# Editing a nanobody against a DUF4440 domain-containing protein

The target is a DUF4440 domain-containing protein from Actinomycetes.

Target sequence: MSTTDRVAAGPAVDDPAVHAEVAAAFARYEAALVAGDQAVLNESFWASPDTVRFGIADHQQGIDELRAWRATQGPLDGRDTHDTRITTFGTDTAVVTTLFRYPGRPVVGRQSQTWVRMSVGWRIVSAHVSEIGSAST

Starting nanobody, numbered sequentially along the chain: EVQLQESGGGLVQAGGSLRLSCAASGSISSKKVMGWYRQAPGKQREVVAVILSSDKANYVDSVKGRFTISRDNAKNTVYLQMNSLKPEDTAVYYCNVWSSGDDVDDEWGKGTLVTVSS

Structure prediction before any mutation:
């Protein structure tokens, strides 16, 4: 087991308990998007000036911009997610990617999020959202 | 505590313009987010526009292109220029500031009534 010359192994990947925690946090966030639950959406993001969100047509730097922007956004009714992938690294870091679409829109949305376990729970520290064409691609 | 004084409301015909002002005083930081909200008869209070100390603004879709929020950080005053007014803009308009954290202040002023007639 122990050898004096070994470099420490990298972080455990996809520990089942850690994965389940992130899956629950992501599911709560996605339900809040559909419902327009502003309190849950704002809580889900890291309360820091270093938090970043790049949207399809905008971006927010820091939690104050995020909350101001979120206040003017409505529910995302009809949002359908699929091909969600969660990868966890150690006990405190995860990447979540998902595809999404809305009925009748000829595009596929793509969302990438970095989640970190803060003292107050799992929080999104970085998010990126984009679109590509769907049917012919 | 924060003290808020809204002004500039009145009766205006559809297509007209009004400029609302709100002076905030008391224990506020020039870095706070300021905003305008409205409450129409029988409806819940809704956000209209918000502005950060950097002058970055966000608007609800129903007022984009017609309303402009601005602020004077030295005076802790927020303004709402309302153009191309419609009867559905009729409401009592309130300003507020966001305190530390993500809570809006619980105390609201009396607001200023905007009535848009056809």
């Amino acid at each position: 087991m122990s050898t004096t010359d070994r470099v420490a192994a990298g972080p455990a990947v996809d520990d089942p308990a850690v994965h389940a925690e992130v899956a629950a946090a992501f599911a709560r966030y996605e339900a809040a998007l559909v419902a327009g639950d502003q309190a849950v959406l704002n809580e889900s993001f890291w309360a820091s000036p270093d938090t970043v969100r790049f949207g399809i047509a905008d971006h927010q730097q820091g939690i104050d911009e995020l909350r101001a922007w979120r206040a003017t956004q409505g529910p995302l009714d009809g949002r359908d997610t699929h091909d969600t992938r969660i990868t966890t690294f150690g006990t405190d870091t995860a990447v979540v990617t998902t595809l999404f679409r809305y009925p009748g829109r000829p595009v596929v949305g793509r969302q990438s999020q970095t989640w970190v376990r803060m003292s107050v729970g799992w929080r999104i520290v970085s998010a990126h959202v984009s679109e590509i064409g769907s049917a012919s691609t | 505590e924060v003290q808020l004084q809204e002004s500039g409301g009145g009766l205006v015909q559809a297509g007209g313009s009004l400029r609302l002002s709100c002076a905030a005083s008391g224990s506020i930081s020039s870095k706070k987010v300021m905003g305008w909200y409205r409450q129409a008869p029988g409806k819940q209070r809704e956000v209209v526009a918000v502005i950060l100390s950097s002058d970055k603004a966000n608007y609800v879709d129903s007022v984009k292109g017609r309303f402009t929020i601005s602020r004077d950080n030295a005076k802790n005053t927020v303004y709402l220029q309302m153009n191309s007014l419609k009867p559905e803009d009729t409401a009592v308009y309130y300003c507020n500031v966001w305190s530390s954290g993500d809570d809006v202040d619980d105390e609201w002023g009396k607001g200023t009534l905007v009535t848009v007639s056809s």

The structures and binding effects described here, however plausible, were computed and not measured.

## CDR2 and the target's helical face

The first variant changed the binder's Leu52 to Asn and Asn58 to Thr, both in CDR2. Leu52 had packed on the target's Asp64, Glu65 and Ala68, and Asn58 on Ala68, Trp69 and Thr72. Together the edits made for a much worse predicted binder, with no reliable pose. Losing leucine's nonpolar surface may have mattered, but neither edit was tested alone.

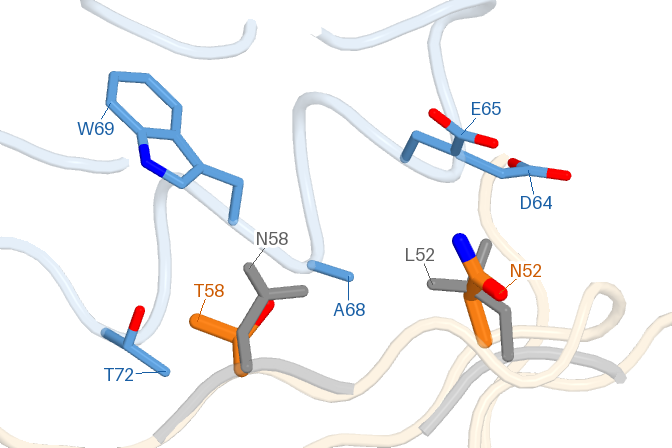
Leu52 to Asn and Asn58 to Thr, laid onto the earlier pose, with old side chains gray, new ones orange and the target's Asp64, Glu65, Ala68, Trp69 and Thr72 blue. Here and below, any dashes link polar atoms that lie close in one sampled model; a bond that most other predictions lack is treated as absent in the text.

Lys56 to Gly removed a CDR2 side chain that had lain against the target's Glu65 and formed a salt bridge with it. Lys56 had also hydrogen-bonded to the backbone of the target's His59. Against the best design so far, the edit was predicted to leave a far poorer binder. No convincing complex emerged, probably because glycine offers neither the reach nor the positive charge and makes the loop more flexible.

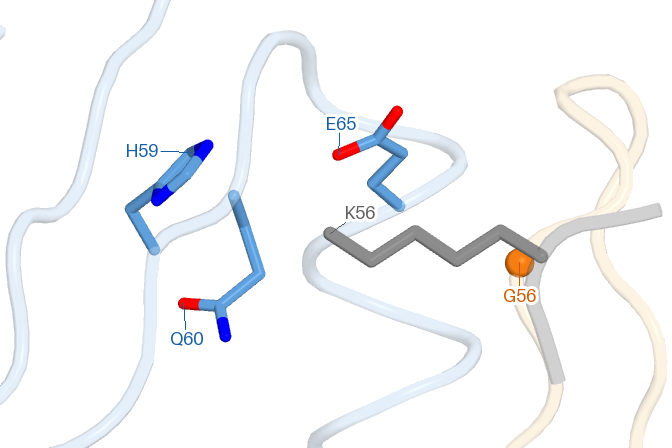
Lys56 to Gly, laid onto the earlier pose, near the target's His59, Gln60 and Glu65.

Another variant paired Leu52 to Ile with Tyr59 to Arg. The leucine had rested on the target's Asp64, Glu65 and Ala68, while the CDR2 tyrosine only grazed Thr72. The computed call was far worse, and the binder's placement was uncertain. Isoleucine branches closer to the backbone and might fit less well, though the new charge at 59 could equally have been responsible.

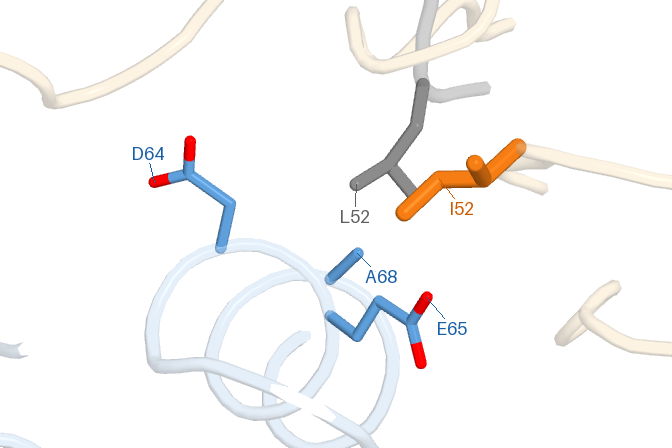
Leu52 to Ile beside the target's Asp64, Glu65 and Ala68.

## CDR3 and the interface rim

Trp98 to Gln replaced a CDR3 ring that had packed on the target's Ala68 and Ala71. This variant was predicted to bind much less tightly than the best design so far. It found no dependable pose. Alanines leave a shallow, nonpolar patch on a helix, which a broad indole presumably covers better than a flexible amide.

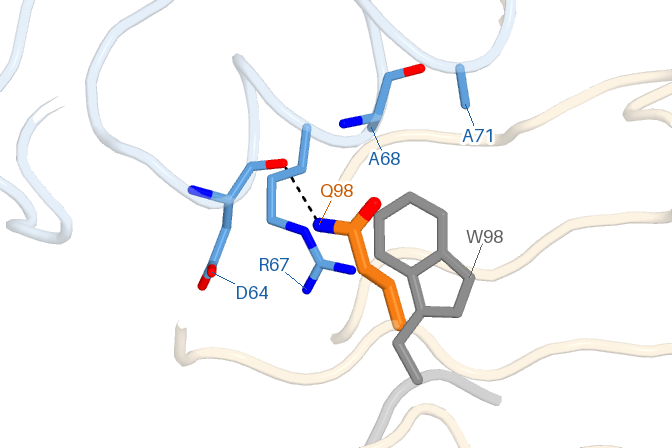
Trp98 to Gln near the target's Asp64, Arg67, Ala68 and Ala71.

Tyr59 to Phe came with Asp102 to Glu in CDR3. The old residues had just brushed the target's Thr72 and Arg67, respectively. The variant was expected to bind about as well, and was not kept. Both contacts stayed marginal, consistent with conservative edits at the rim having little to gain or lose.

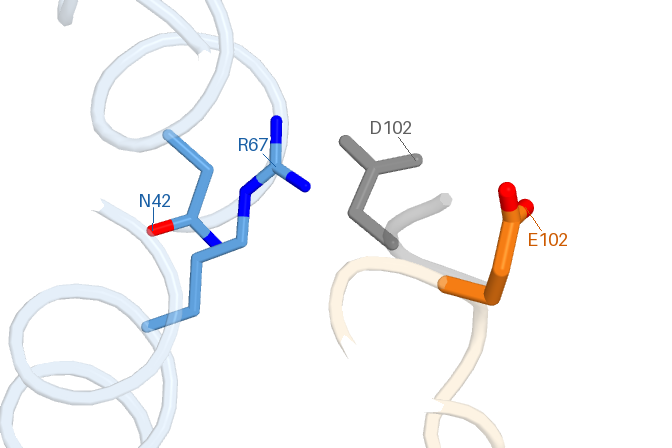
Asp102 to Glu near the target's Asn42 and Arg67.

## Binder position 58 and the CDR3 loop

Asn58 to Phe put an aromatic ring where a small amide had met the target's Ala68, Trp69 and Thr72. Introduced into the starting design, the edit greatly tightened predicted binding, and this became the best design so far. Phe58 packed on the target's Gln60, Glu65, Ala68 and Trp69. Elsewhere, the binder's Lys32 gained a salt bridge with Asp64, and its Val33 reached Ala68. The ring probably buried more nonpolar surface beside Trp69 and helped seat the whole binder.

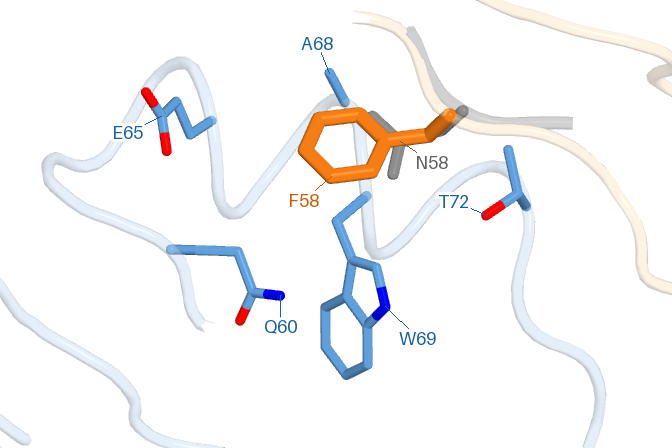
Asn58 to Phe among the target's Gln60, Glu65, Ala68, Trp69 and Thr72.

Phe58 to Asn was combined with Gly101 to Ala in CDR3. The ring had spanned the target's Gln60, Glu65, Ala68 and Trp69, whereas the glycine scarcely reached Arg67. The pair made for a much worse binder in the prediction. Asn58 packed only on Trp69 and Thr72, Ala101 made no lasting contact, and the binder's Val33 left Ala68. Losing the ring was the likely cause, given the previous variant, though the alanine's share was unknown.

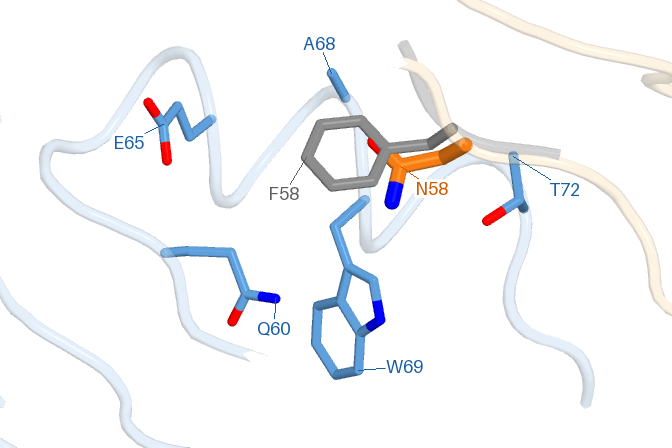
Phe58 to Asn with the target's Gln60, Glu65, Ala68, Trp69 and Thr72.

Ser100 to Val altered a CDR3 residue with no consistent target contact at this stage. Against the best design so far, it was predicted to leave a much poorer binder. Val100 did pack on the target's Asp64 and Arg67, but the binder's Lys32 lost its salt bridge with Asp64, Val33 left Ala68, and framework Val60 left Thr72. A branched, nonpolar group against charged residues may have shifted the binder, costing more than it added.

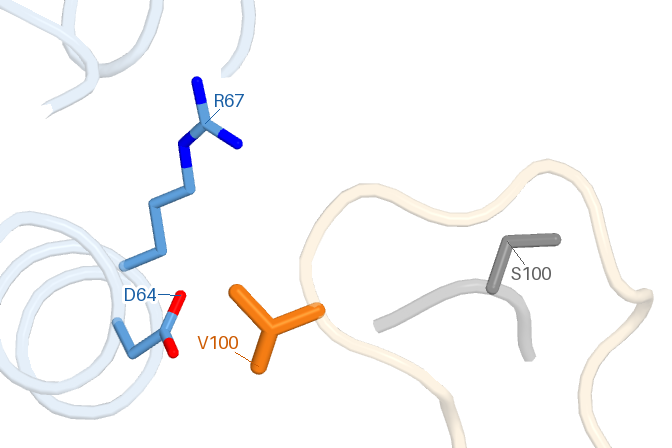
Ser100 to Val by the target's Asp64 and Arg67, with the old binder laid onto the new pose.

Phe58 to Gln exchanged the ring lying on the target's Gln60, Glu65, Ala68 and Trp69 for a polar side chain longer than asparagine. The computed verdict was far worse, with no trustworthy pose. Extra reach apparently could not stand in for a flat, hydrophobic face.

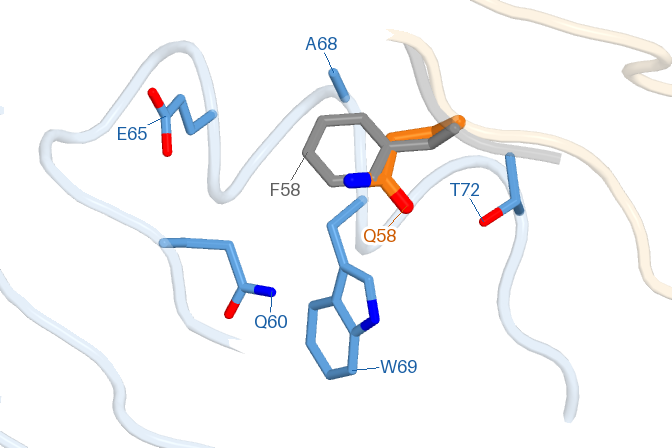
Phe58 to Gln near the target's Gln60, Glu65, Ala68, Trp69 and Thr72.

## Around the target's Asp64 and Glu65

Lys56 to Arg was made together with Gly101 to Tyr. The lysine had engaged the target's Glu65 and His59 backbone, and the glycine had only skimmed Arg67. This variant was predicted to bind more tightly and became the best design so far, carrying both edits forward with Phe58.

Arg56 kept the lysine's interactions, while Tyr101 packed on the target's Ser48, Pro49, Ile63 and Asp64. The binder's Val33 and Trp98 moved onto Asp64, giving up Ala68 and Ala71, respectively. Its framework Val47 reached Ala71, and Lys32 lost its salt bridge. The tyrosine's new patch offered a plausible explanation, but the gain could be credited only to the pair.

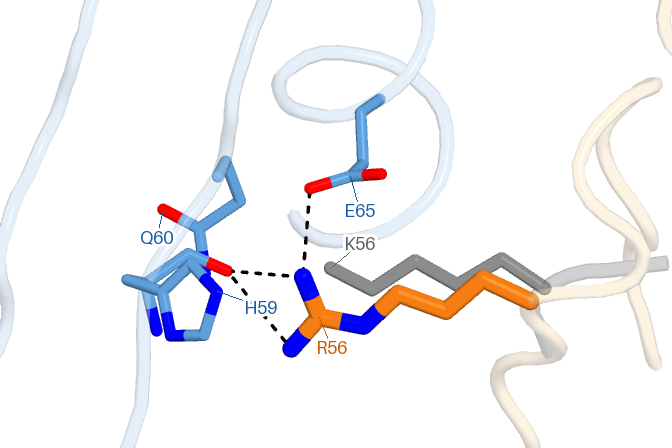
Lys56 to Arg beside the target's His59, Gln60 and Glu65.

Phe58 to Asn was then tried alone, removing a ring that now lay on the target's Glu65, Ala68 and Trp69. The variant was expected to bind far worse. Asn58 touched Ala68, Trp69 and Thr72, but not Glu65, and the binder's Arg56 also stopped packing on that glutamate. This supported the ring's importance and suggested that it helped position its neighbor.

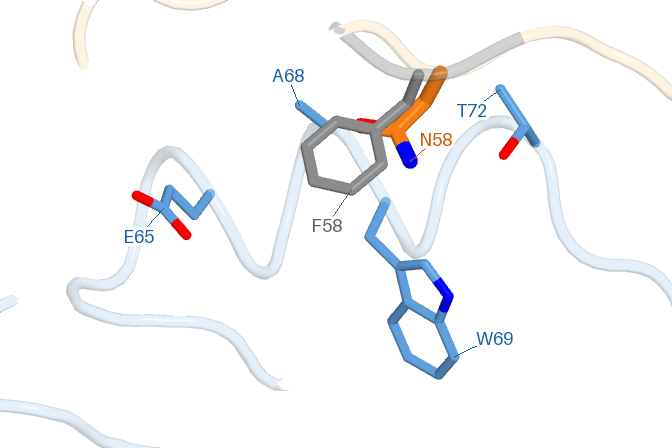
Phe58 to Asn with the target's Glu65, Ala68, Trp69 and Thr72.

Val33 to Ala shortened a CDR1 side chain that had rested on the target's Asp64. Built into the best design so far, the edit loosened predicted binding. Ala33 made no steady contact, and Asp64 lost its packing with the binder's Trp98 and its hydrogen bonds with Ser99 and Ser100's backbone. The Lys32 salt bridge returned without making up the difference. Valine's bulk probably helped hold CDR3 around the aspartate.

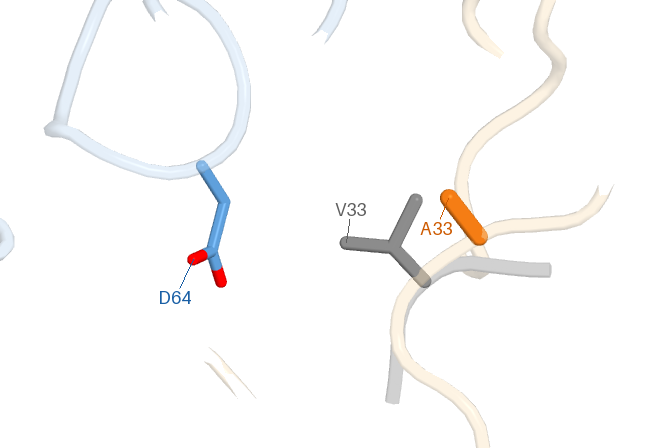
Val33 to Ala beside the target's Asp64.

## CDR3 and the target's Ile63 to Arg67

Ser99 to Thr added a methyl group to a CDR3 residue that had hydrogen-bonded to the target's Asp64. That made for a worse predicted binder. Thr99 kept a hydroxyl but no stable contact. The binder's Tyr101 gained Arg67, while Val33 left Asp64 and Val47 left Ala71 and Thr72. The hydrogen bond seemed to need a geometry that the extra methyl disturbed.

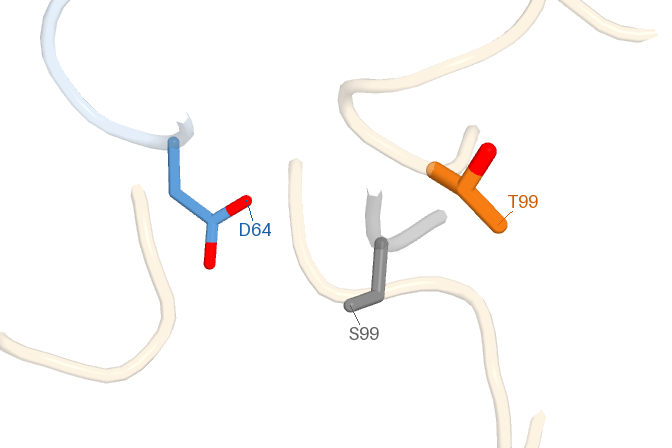
Ser99 to Thr near the target's Asp64.

Tyr59 to Glu accompanied Tyr101 to His. Tyr59 had lightly touched the target's Thr72, and Tyr101 had covered Ser48, Pro49, Ile63 and Asp64. Against the best design so far, the edits were predicted to leave a far poorer binder. Glu59 remained peripheral, while His101 traded the tyrosine's packing for a hydrogen bond to Asp64. The binder's Val33 and Trp98 left Asp64, and Val47 left Ala71. The smaller, more polar ring probably suited the proline and isoleucine less well, although the added negative charge could also have contributed.

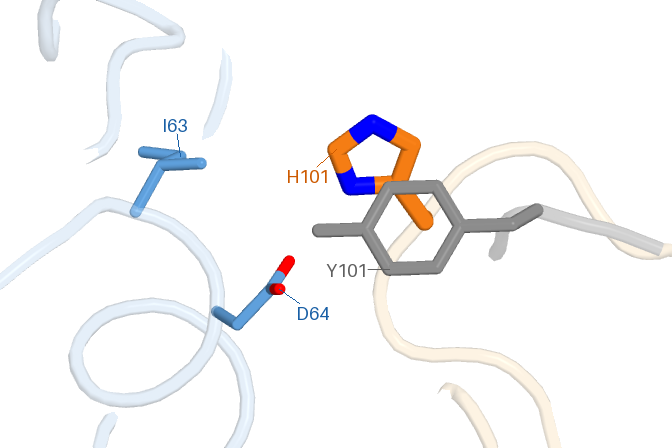
Tyr101 to His by the target's Ile63 and Asp64, with the old binder laid onto the new pose.

Ser99 to Leu and Ser100 to Val removed neighboring hydroxyls. Ser99 had hydrogen-bonded to the target's Asp64, and Ser100 by now did so to both Asp64 and Arg67, with its backbone also bonding to Asp64. The computed call was worse. Leu99 found no regular partner, and Val100 merely packed on Asp64 and Arg67. The binder's Phe58 gained Gln60, but Val33 and Trp98 left Asp64, and Val47 left Ala71. Nonpolar side chains presumably could not satisfy these charged groups, though the penalty could not be divided between the edits.

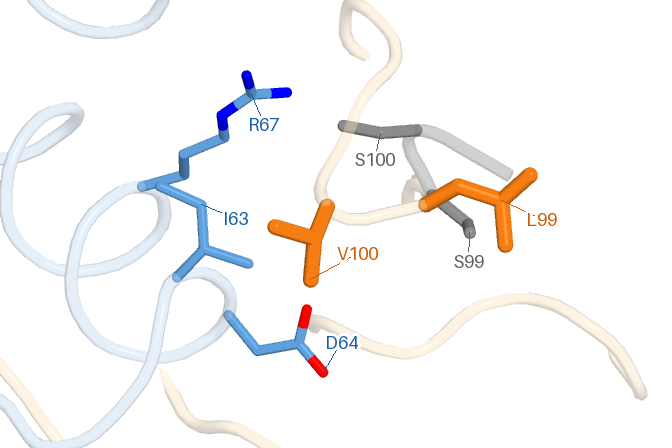
Ser99 to Leu and Ser100 to Val near the target's Ile63, Asp64 and Arg67, with the old binder laid onto the new pose.

Ser99 to Asn put an amide in place of the hydroxyl bonded to the target's Asp64. This variant was predicted to bind less tightly than the best design so far. Asn99 held no steady contact. The binder's Tyr101 gained a hydrogen bond to Asp64, Phe58 reached Gln60 and Trp98 regained Ala71, but Val33 left Asp64 and Val47 left Ala71 and Thr72. Since threonine and leucine had also lost the contact, serine's small size probably mattered alongside its polarity.

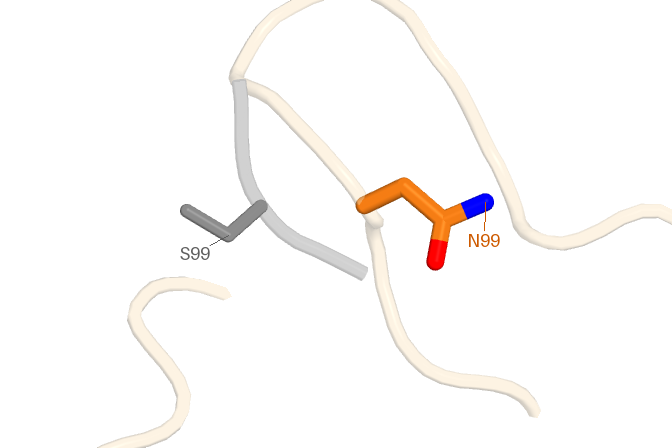
Ser99 to Asn, with the old binder laid onto the new pose and no target residue near enough to draw.

## What the target wants from a binder

The best design overall carried Lys56 to Arg, Asn58 to Phe and Gly101 to Tyr. It had a confidently modelled interface and was predicted to bind far better than the start.

Its sequence: EVQLQESGGGLVQAGGSLRLSCAASGSISSKKVMGWYRQAPGKQREVVAVILSSDRAFYVDSVKGRFTISRDNAKNTVYLQMNSLKPEDTAVYYCNVWSSYDDVDDEWGKGTLVTVSS

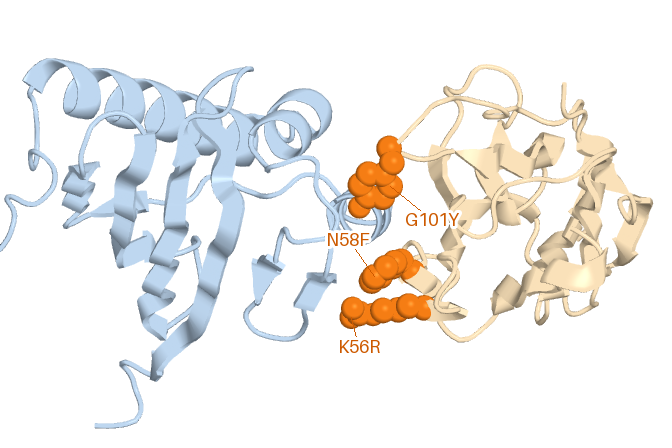
The final complex, with the target pale blue, the binder pale orange and the side chains that differ from the start as orange spheres.

The predictions favor broad, nonpolar cover for the target's helical face. The clearest case was phenylalanine at binder position 58, against Glu65, Ala68 and Trp69. Trp98 also appeared necessary, with Val47, Val50 and Leu52 completing the packing, although Leu52 was never edited alone and those valines were untested.

At the edges, the predictions favor a long, positive side chain at binder position 56 for the target's Glu65 and His59 backbone, and tyrosine at 101 over the target's Pro49 and Ile63. Arg56 and Tyr101 were supported as a pair. The target's Asp64 was best served by small serines at binder positions 99 and 100, with Val33 alongside.

They disfavor amides in place of the rings at 58 and 98, trimming the side chains at 33 or 56, and enlarging either serine. Conservative edits at 59 and 102 together changed little, and a new contact was often not worth disturbing the existing ones.